Biochemist: The target is a DUF3846 domain-containing protein from Streptomyces.

Its sequence: MPATNLALVIRPDASFDVIDWPEEMRSTLYTLYTALRCDHVDVVDVSPELSMWLDGSGITIGVPIDVPATKLYAVANGRAHQFYYGTVVITGGVDRHGDTIGLTREQCEMVLGMIGIEIPEIPHQHTK

The starting nanobody, numbered sequentially along its chain: EVQLVESGGGLVQAGGSLRLSCVASGITIDKNALAWYRQPPGNERDWVATIYRTMTFYADSVKGRFTVSRDNAKNTLYLQMNSLEPEDTATYYCWDFNDEIWGQGTLVTVSS

Modelled complex:
Amino acid sequence: MPATNLALVIRPDASFDVIDWPEEMRSTLYTLYTALRCDHVDVVDVSPELSMWLDGSGITIGVPIDVPATKLYAVANGRAHQFYYGTVVITGGVDRHGDTIGLTREQCEMVLGMIGIEIPEIPHQHTK
Amino acid sequence: EVQLVESGGGLVQAGGSLRLSCVASGITIDKNALAWYRQPPGNERDWVATIYRTMTFYADSVKGRFTVSRDNAKNTLYLQMNSLEPEDTATYYCWDFNDEIWGQGTLVTVSS
């Protein structure tokens, strides 16, 4: 059984890091705060199997669009309803206890493959 | 030269099933992110499902009823549609995110 002990940090400049996702629930928030350099997080459900975590402050002025993160959402949902800004962390979904799980190595590779896909338009304001 | 060609559309009664195919030519799709979209009459094109390698994603409206898959040896994307409803009536298109190409569509009509 592949371990779900990883997460992906994805940045607006398309750089990334694979980080350890801790087994202890208390440590997961600290991991997110450290990776995102924030003290409050929001979560976006990309799918039942993928969650995207981001700075919960809501401040986007002077913060670059995370094109890779927005692409991930658009591929997984057919379009993006909004842009995502700044650094994000990708994790797995939730287990039967409601705890956030990490990614397997294979899932990391698939997510990285997905964000490398050119998408002609990210449908942020697709209204027609 | 480079084409996606959908087939398998037709008239089906509500509650029925249908399998759509999308055959690619001029490109190899085995590493690509592929999707099905549909355009109901008089409406915008809506996302249905995406497949990338072993990951699949579904619109809420089709989850549990539709299954996207592919056969890399046949260079073909599939959509298995079960428990069809009249609201599933649409022209169905395949899309290749990597090559940014659409198919020409196949019409599915679900009668009540």

All structures and binding outcomes here are computed, not measured. What does p.Tyr52Trp do in the binder's CDR2?

Structural biologist: Predicted affinity falls sharply. Tyr52 lies against Met110, Gly113 and Met114 on a target helix, whereas the tryptophan mutant cannot be placed reliably. Glycine leaves a shallow spot on a helix surface, which may accommodate a single ring better than a bulky indole.

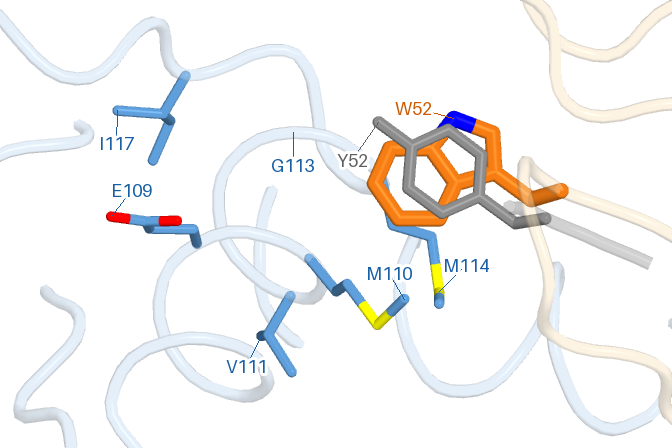
The p.Tyr52Trp swap near target Met110, Gly113 and Met114, with the old side chain gray, the new one orange and target residues blue. Only one of the repeated predictions is pictured each time, with dashes for its possible hydrogen bonds; the discussion ignores those that don't recur across predictions.

Biochemist: What about p.Ala33Met, in CDR1?

Structural biologist: That mutant is much less likely to bind, by the model. Ala33 only grazes the target's Val75, and with methionine no dependable binding arrangement emerges. There is probably too little room for a long side chain.

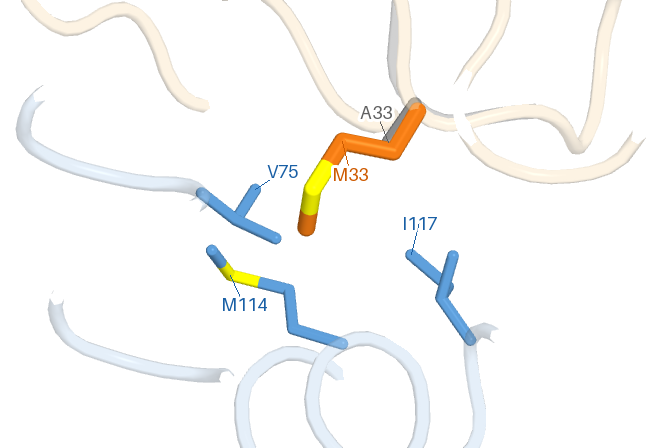
The p.Ala33Met mutant laid onto the earlier pose, beside target Val75, Met114 and Ile117.

Biochemist: And p.Asn32Arg in CDR1 together with p.Met55Trp in CDR2?

Structural biologist: The modelled interface improves, and this becomes the current lead, with both swaps carried forward. Met55 touches the target's Leu50, on a strand, and Gln107 and Met110, on a helix. Trp55 keeps those partners and extends to Val111 and Met114. The binder also repositions, and its Phe97 gains target Ala74. Binder residue 32 has no consistent partner before or after. A broad ring covering a mostly hydrophobic patch is the likely explanation, but this mutant alone cannot separate the two swaps.

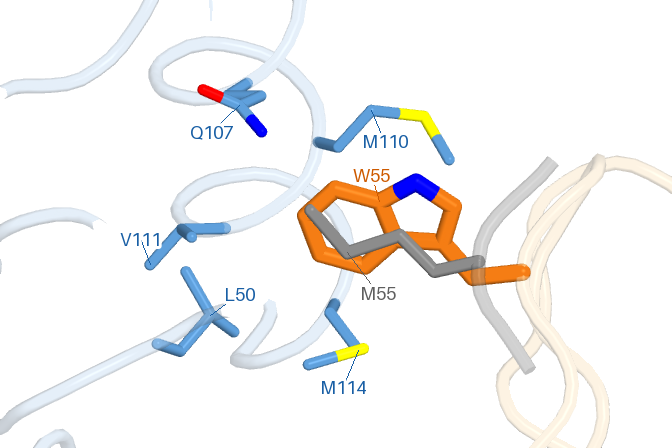
The p.Met55Trp swap with target Leu50, Gln107, Met110, Val111 and Met114.

Biochemist: How does p.Tyr52Ala fare alongside p.Phe57Tyr, both in CDR2?

Structural biologist: There is a steep fall in predicted affinity. In the current lead, Tyr52 covers the target helix around Gly113, while Phe57 sits against target Ser47, Ala76 and Met114. The mutant's placement is uncertain. Removing one ring could leave a gap, and adding a hydroxyl to the other could bury an unpaired polar group. Either or both may be responsible.

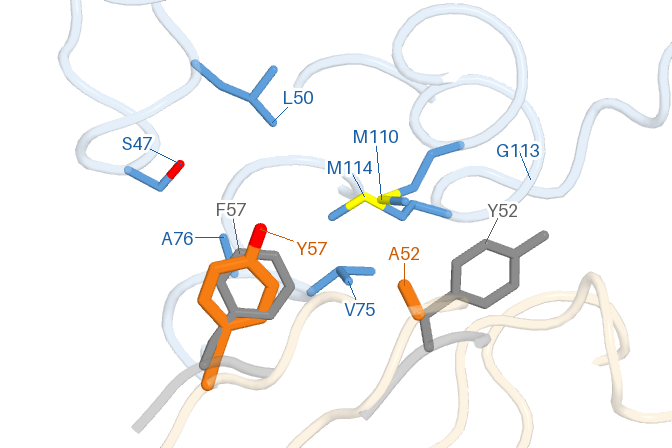
The p.Tyr52Ala and p.Phe57Tyr swaps near target Ser47, Ala76, Met110, Gly113 and Met114.

Biochemist: What happens with p.Asp30Asn, in CDR1?

Structural biologist: Predicted affinity is essentially unchanged, and the current lead keeps Asp30. Neither side chain makes lasting contact with the target, so the negative charge seems to matter little here.

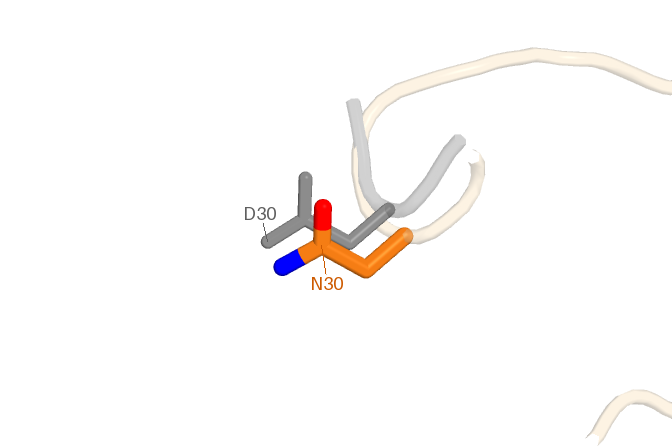
The p.Asp30Asn swap, with no target residue close enough to draw.

Biochemist: And p.Phe97Ile, in CDR3?

Structural biologist: The modelled interface deteriorates badly. Phe97 rests on Ala74 and Val75 of a target helix, while isoleucine retains only Val75. It is still hydrophobic, but its shorter, branched shape apparently cannot span the surface that a flat ring covers.

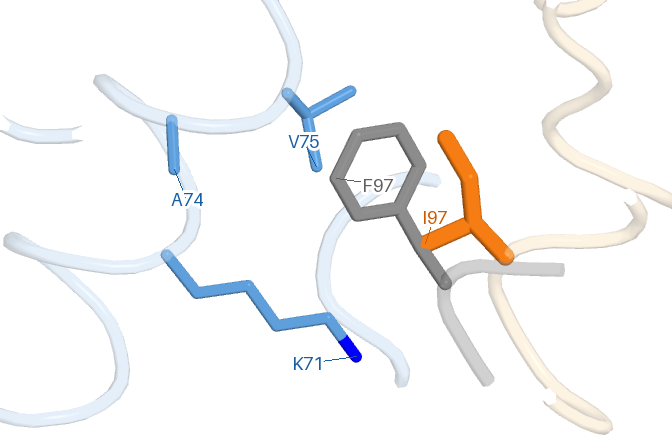
The p.Phe97Ile swap beside target Lys71, Ala74 and Val75.

Biochemist: What does p.Phe97Glu do at the same position?

Structural biologist: It makes the nanobody less likely to bind, by the model. Glutamate gives up the ring's contacts with target Ala74 and Val75 and finds no stable replacement. The binder's framework residue Tyr37 also loses its hydrogen bond to the backbone of target Gly78. A carboxylate is costly to remove from water, and this nonpolar patch presumably offers it nothing in return.

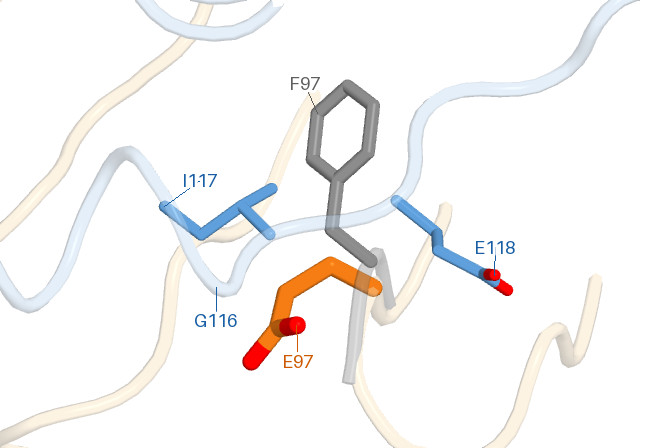
The p.Phe97Glu swap, with the old binder laid onto the new pose and target Gly116, Ile117 and Glu118 drawn.

Biochemist: Back in CDR2, what about p.Trp55Leu?

Structural biologist: Predicted affinity falls a long way. Trp55 reaches target Leu50, Gln107, Met110, Val111 and Met114, but leucine holds only Met110, and the binder sits differently. Since the binder's Arg32 is still present, this isolates the value of tryptophan over leucine. Breadth seems to count here as well as hydrophobicity.

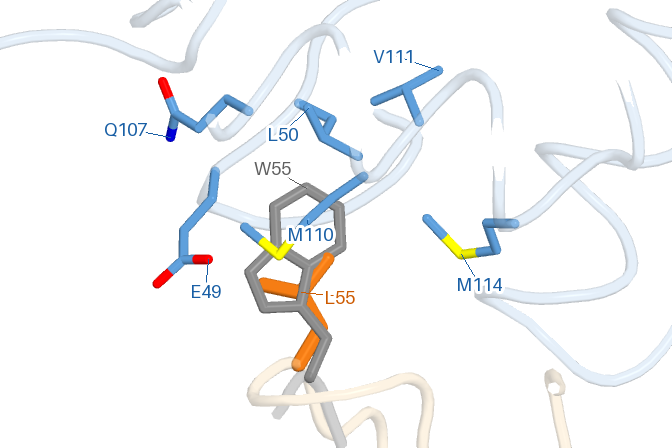
The p.Trp55Leu swap among target Leu50, Gln107, Met110, Val111 and Met114.

Biochemist: And nearby, p.Phe57Thr?

Structural biologist: By the model, binding becomes far less likely. Threonine keeps target Ala76 but loses Ser47 and Met114. Its neighbors change too: the binder's Arg53 leaves target Met110, and its Trp55 gains target Ala76 while losing Gln107 and Val111. That suggests the phenyl ring both fills space and helps seat the rest of CDR2.

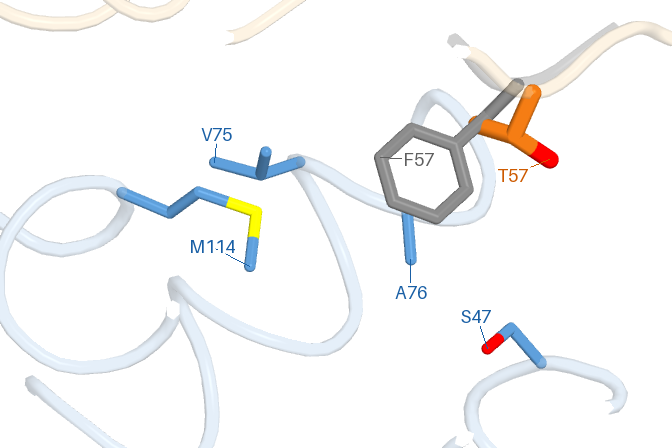
The p.Phe57Thr swap with target Ser47, Val75, Ala76 and Met114.

Biochemist: How about p.Thr50Val, also in CDR2?

Structural biologist: The modelled interface deteriorates severely. Thr50 nestles against target Val75 and hydrogen-bonds to its backbone, while the mutant has no trustworthy bound position. Valine is nearly the same size but has a methyl in place of the hydroxyl, which points to the hydrogen bond as the important feature.

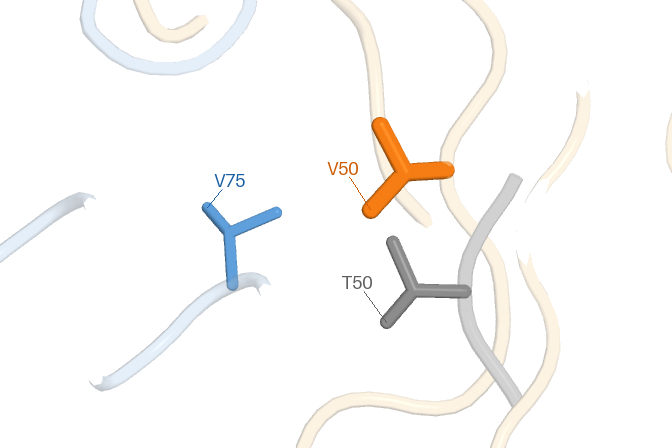
The p.Thr50Val swap next to target Val75.

Biochemist: What comes of pairing p.Tyr52Ile with p.Phe57Trp?

Structural biologist: Predicted affinity falls heavily. The original rings share target Met114, with the binder's Tyr52 also meeting Met110 and Gly113, and its Phe57 meeting Ser47 and Ala76. The mutant complex is too uncertain to assign contacts. Isoleucine may cover too little and tryptophan may crowd its site, but their effects cannot be separated.

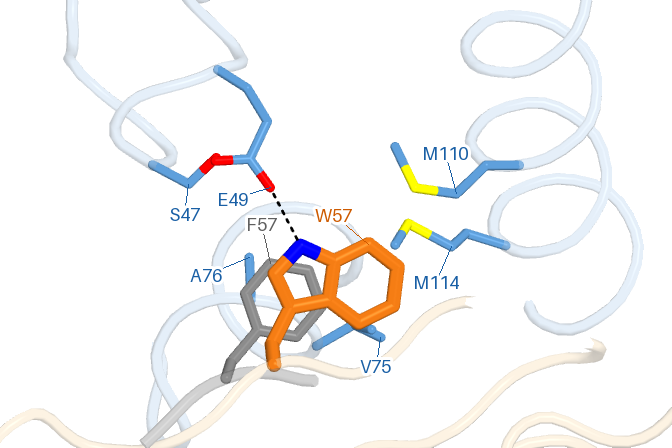
The p.Phe57Trp swap near target Ser47, Ala76, Met110 and Met114.

Biochemist: And p.Tyr52Pro on its own?

Structural biologist: This mutant is far less likely to bind, by the model. The aromatic cover over target Met110, Gly113 and Met114 is gone, and no convincing arrangement replaces it. Proline also restricts the backbone and lacks an amide hydrogen, so it may distort CDR2.

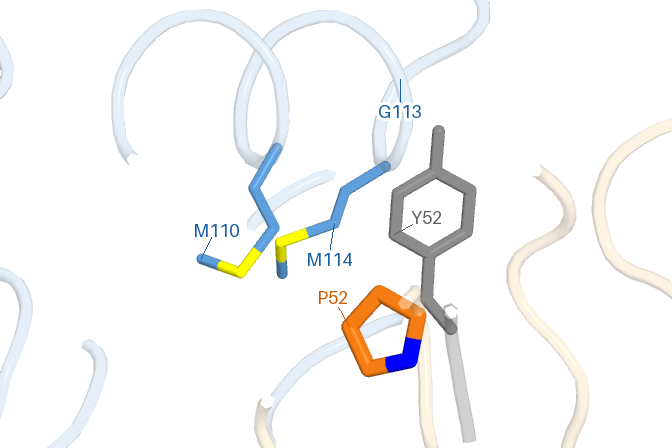
The p.Tyr52Pro swap beside target Met110, Gly113 and Met114.

Biochemist: What about p.Tyr52Arg?

Structural biologist: Again predicted affinity falls sharply. Where tyrosine fits against the target helix, arginine leaves the binder's position unresolved. It has ample length, but a flexible, charged chain is probably a poor match for a surface made of methionine and glycine.

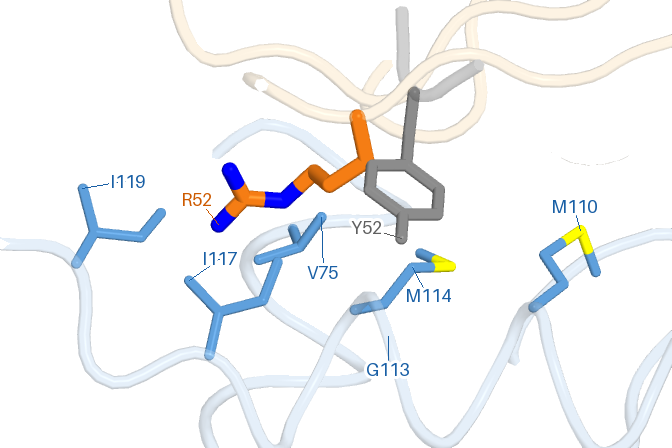
The p.Tyr52Arg swap near target Met110, Gly113, Met114 and Ile117.

Biochemist: In CDR3, what does p.Asn98Glu do?

Structural biologist: The mutant is about as likely to bind as the current lead, by the model, so Asn98 stays. Both side chains merely brush target Lys71. Opposite charges might suggest a salt bridge, but such a glancing approach appears to bring no benefit.

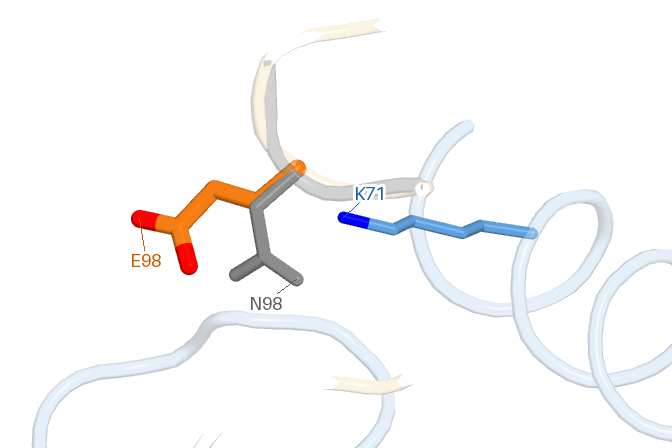
The p.Asn98Glu swap with target Lys71.

Biochemist: And next door, p.Phe97Leu?

Structural biologist: The modelled interface deteriorates greatly. Like isoleucine, leucine keeps target Val75 and loses Ala74, and here the binder also moves. Changing the branch point apparently does not make up for the missing ring. The contacts do not explain why both fare worse than glutamate.

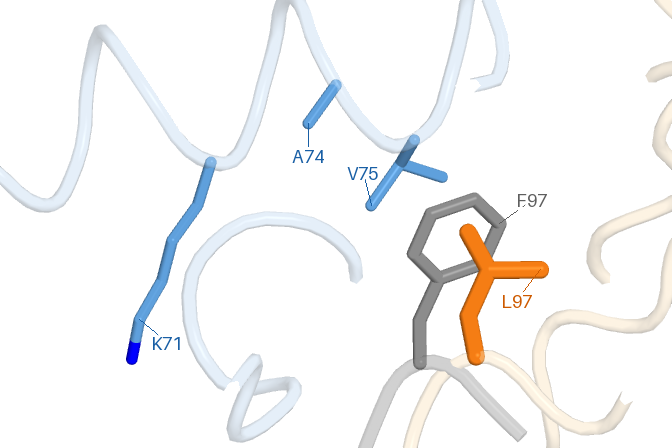
The p.Phe97Leu swap near target Lys71, Ala74 and Val75.

Biochemist: How does p.Phe97Trp fare?

Structural biologist: Predicted affinity rises, and Trp97 joins the current lead. It lies on target Ala74 and Val75 just as phenylalanine does, so no new partner explains the gain. The larger flat ring may cover the same patch more fully, which would fit the losses with aliphatic and charged side chains.

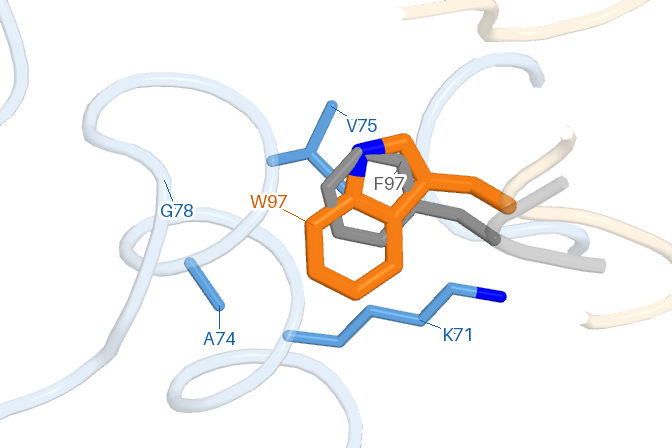
The p.Phe97Trp swap with target Lys71, Ala74, Val75 and Gly78.

Biochemist: What happens with p.Phe57Asn, in CDR2?

Structural biologist: Binding is less likely, by the model. Asparagine trades the ring's packing against target Ser47, Ala76 and Met114 for a hydrogen bond to the Ala76 backbone. The binder's Arg53 loses target Met110, and its Trp55 picks up target Ala76 but releases Leu50 and Gln107. As with threonine, a small polar residue seems to unsettle its neighbors, and the new bond apparently cannot compensate.

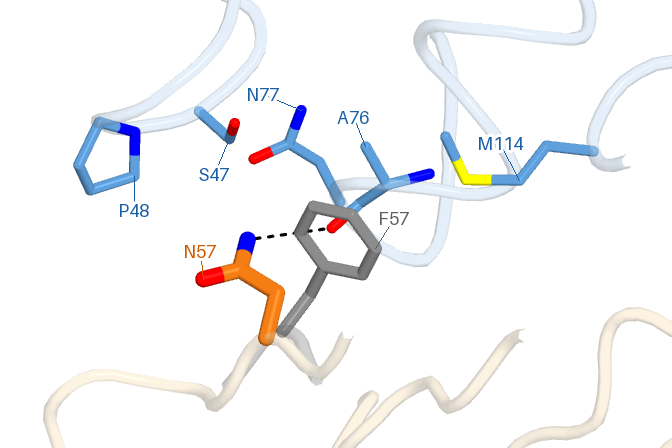
The p.Phe57Asn swap near target Ser47, Ala76, Asn77 and Met114.

Biochemist: And p.Ala33Thr, in CDR1?

Structural biologist: The modelled interface improves, making this mutant the current lead. Alanine only skims target Val75 and Met114, whereas threonine settles against Val75 and hydrogen-bonds to the Met114 backbone. It seems large enough to close the gap and supply a hydroxyl, without the crowding suspected for methionine.

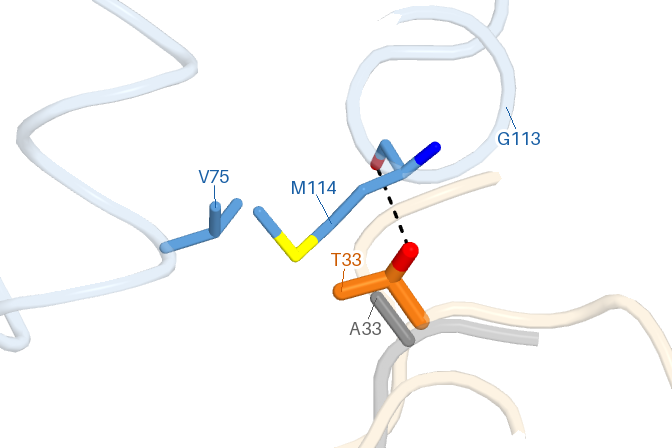
The p.Ala33Thr swap beside target Val75, Gly113 and Met114.

Biochemist: What about p.Tyr52Thr, in CDR2?

Structural biologist: Predicted affinity falls steeply, so Tyr52 stays. Without that ring against target Met110, Gly113 and Met114, the binder cannot be positioned with any certainty. Threonine retains a hydroxyl but probably lacks the necessary reach and flat face.

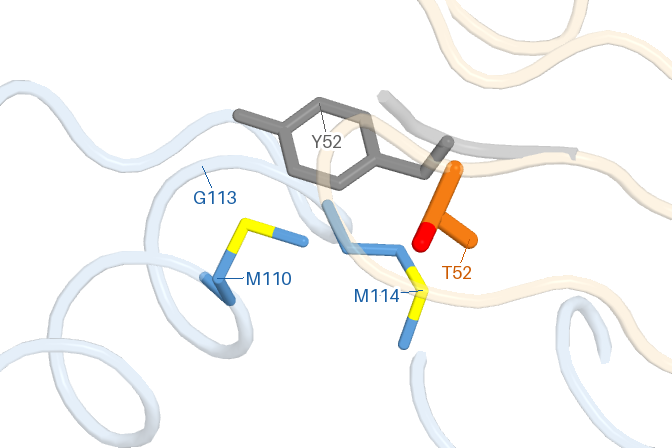
The p.Tyr52Thr mutant laid onto the earlier pose, near target Met110, Gly113 and Met114.

Biochemist: Which design is best overall?

Structural biologist: The one carrying p.Asn32Arg, p.Ala33Thr, p.Met55Trp and p.Phe97Trp. Its predicted affinity is far above that of the starting nanobody, and its interface is modelled with confidence.

Its sequence: EVQLVESGGGLVQAGGSLRLSCVASGITIDKRTLAWYRQPPGNERDWVATIYRTWTFYADSVKGRFTVSRDNAKNTLYLQMNSLEPEDTATYYCWDWNDEIWGQGTLVTVSS

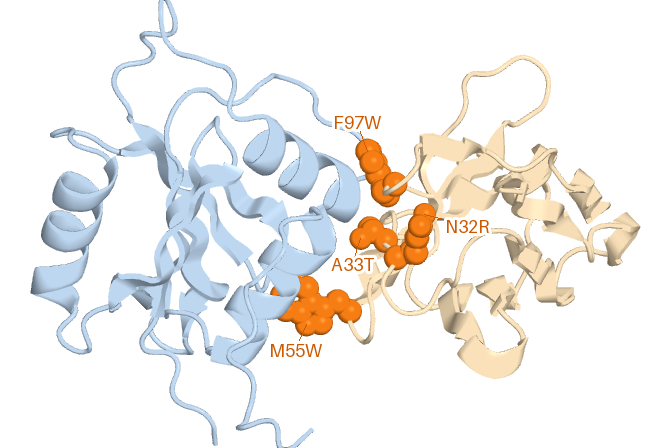
The whole final complex, with the target pale blue, the binder pale orange and side chains that differ from the start as orange spheres.

Biochemist: So what does this target want from a binder?

Structural biologist: The predictions favor aromatic rings spread over two largely nonpolar helical patches and the neighboring strand residues. The binder's Tyr52 covers target Met110, Gly113 and Met114, and its Trp55 bridges that helix and target Leu50. Its Phe57 sits among target Ser47, Ala76 and Met114. Its Trp97 covers target Ala74 and Val75, also reaching Lys71 in the final complex.

They also favor hydroxyls that can bond to the target's backbone: binder Thr33 to Met114, binder Thr50 to Val75 and binder Tyr37 to Gly78. The binder's framework Trp47 lies along target Ala76, Asn77 and Gly78, and its Arg53 leans on target Met110, though no mutant tests these two or Tyr37 directly.

In the binder, the predictions argue against replacing Tyr52, even with a larger ring, and against removing the hydroxyl at 50. They also disfavor a long side chain at 33, leucine at 55, small polar residues at 57, and aliphatic or acidic residues at 97. Charge swaps at 30 and 98 make little difference. What they favor is a ring sized to each patch, with a compact hydrogen-bonding residue where space looks tight.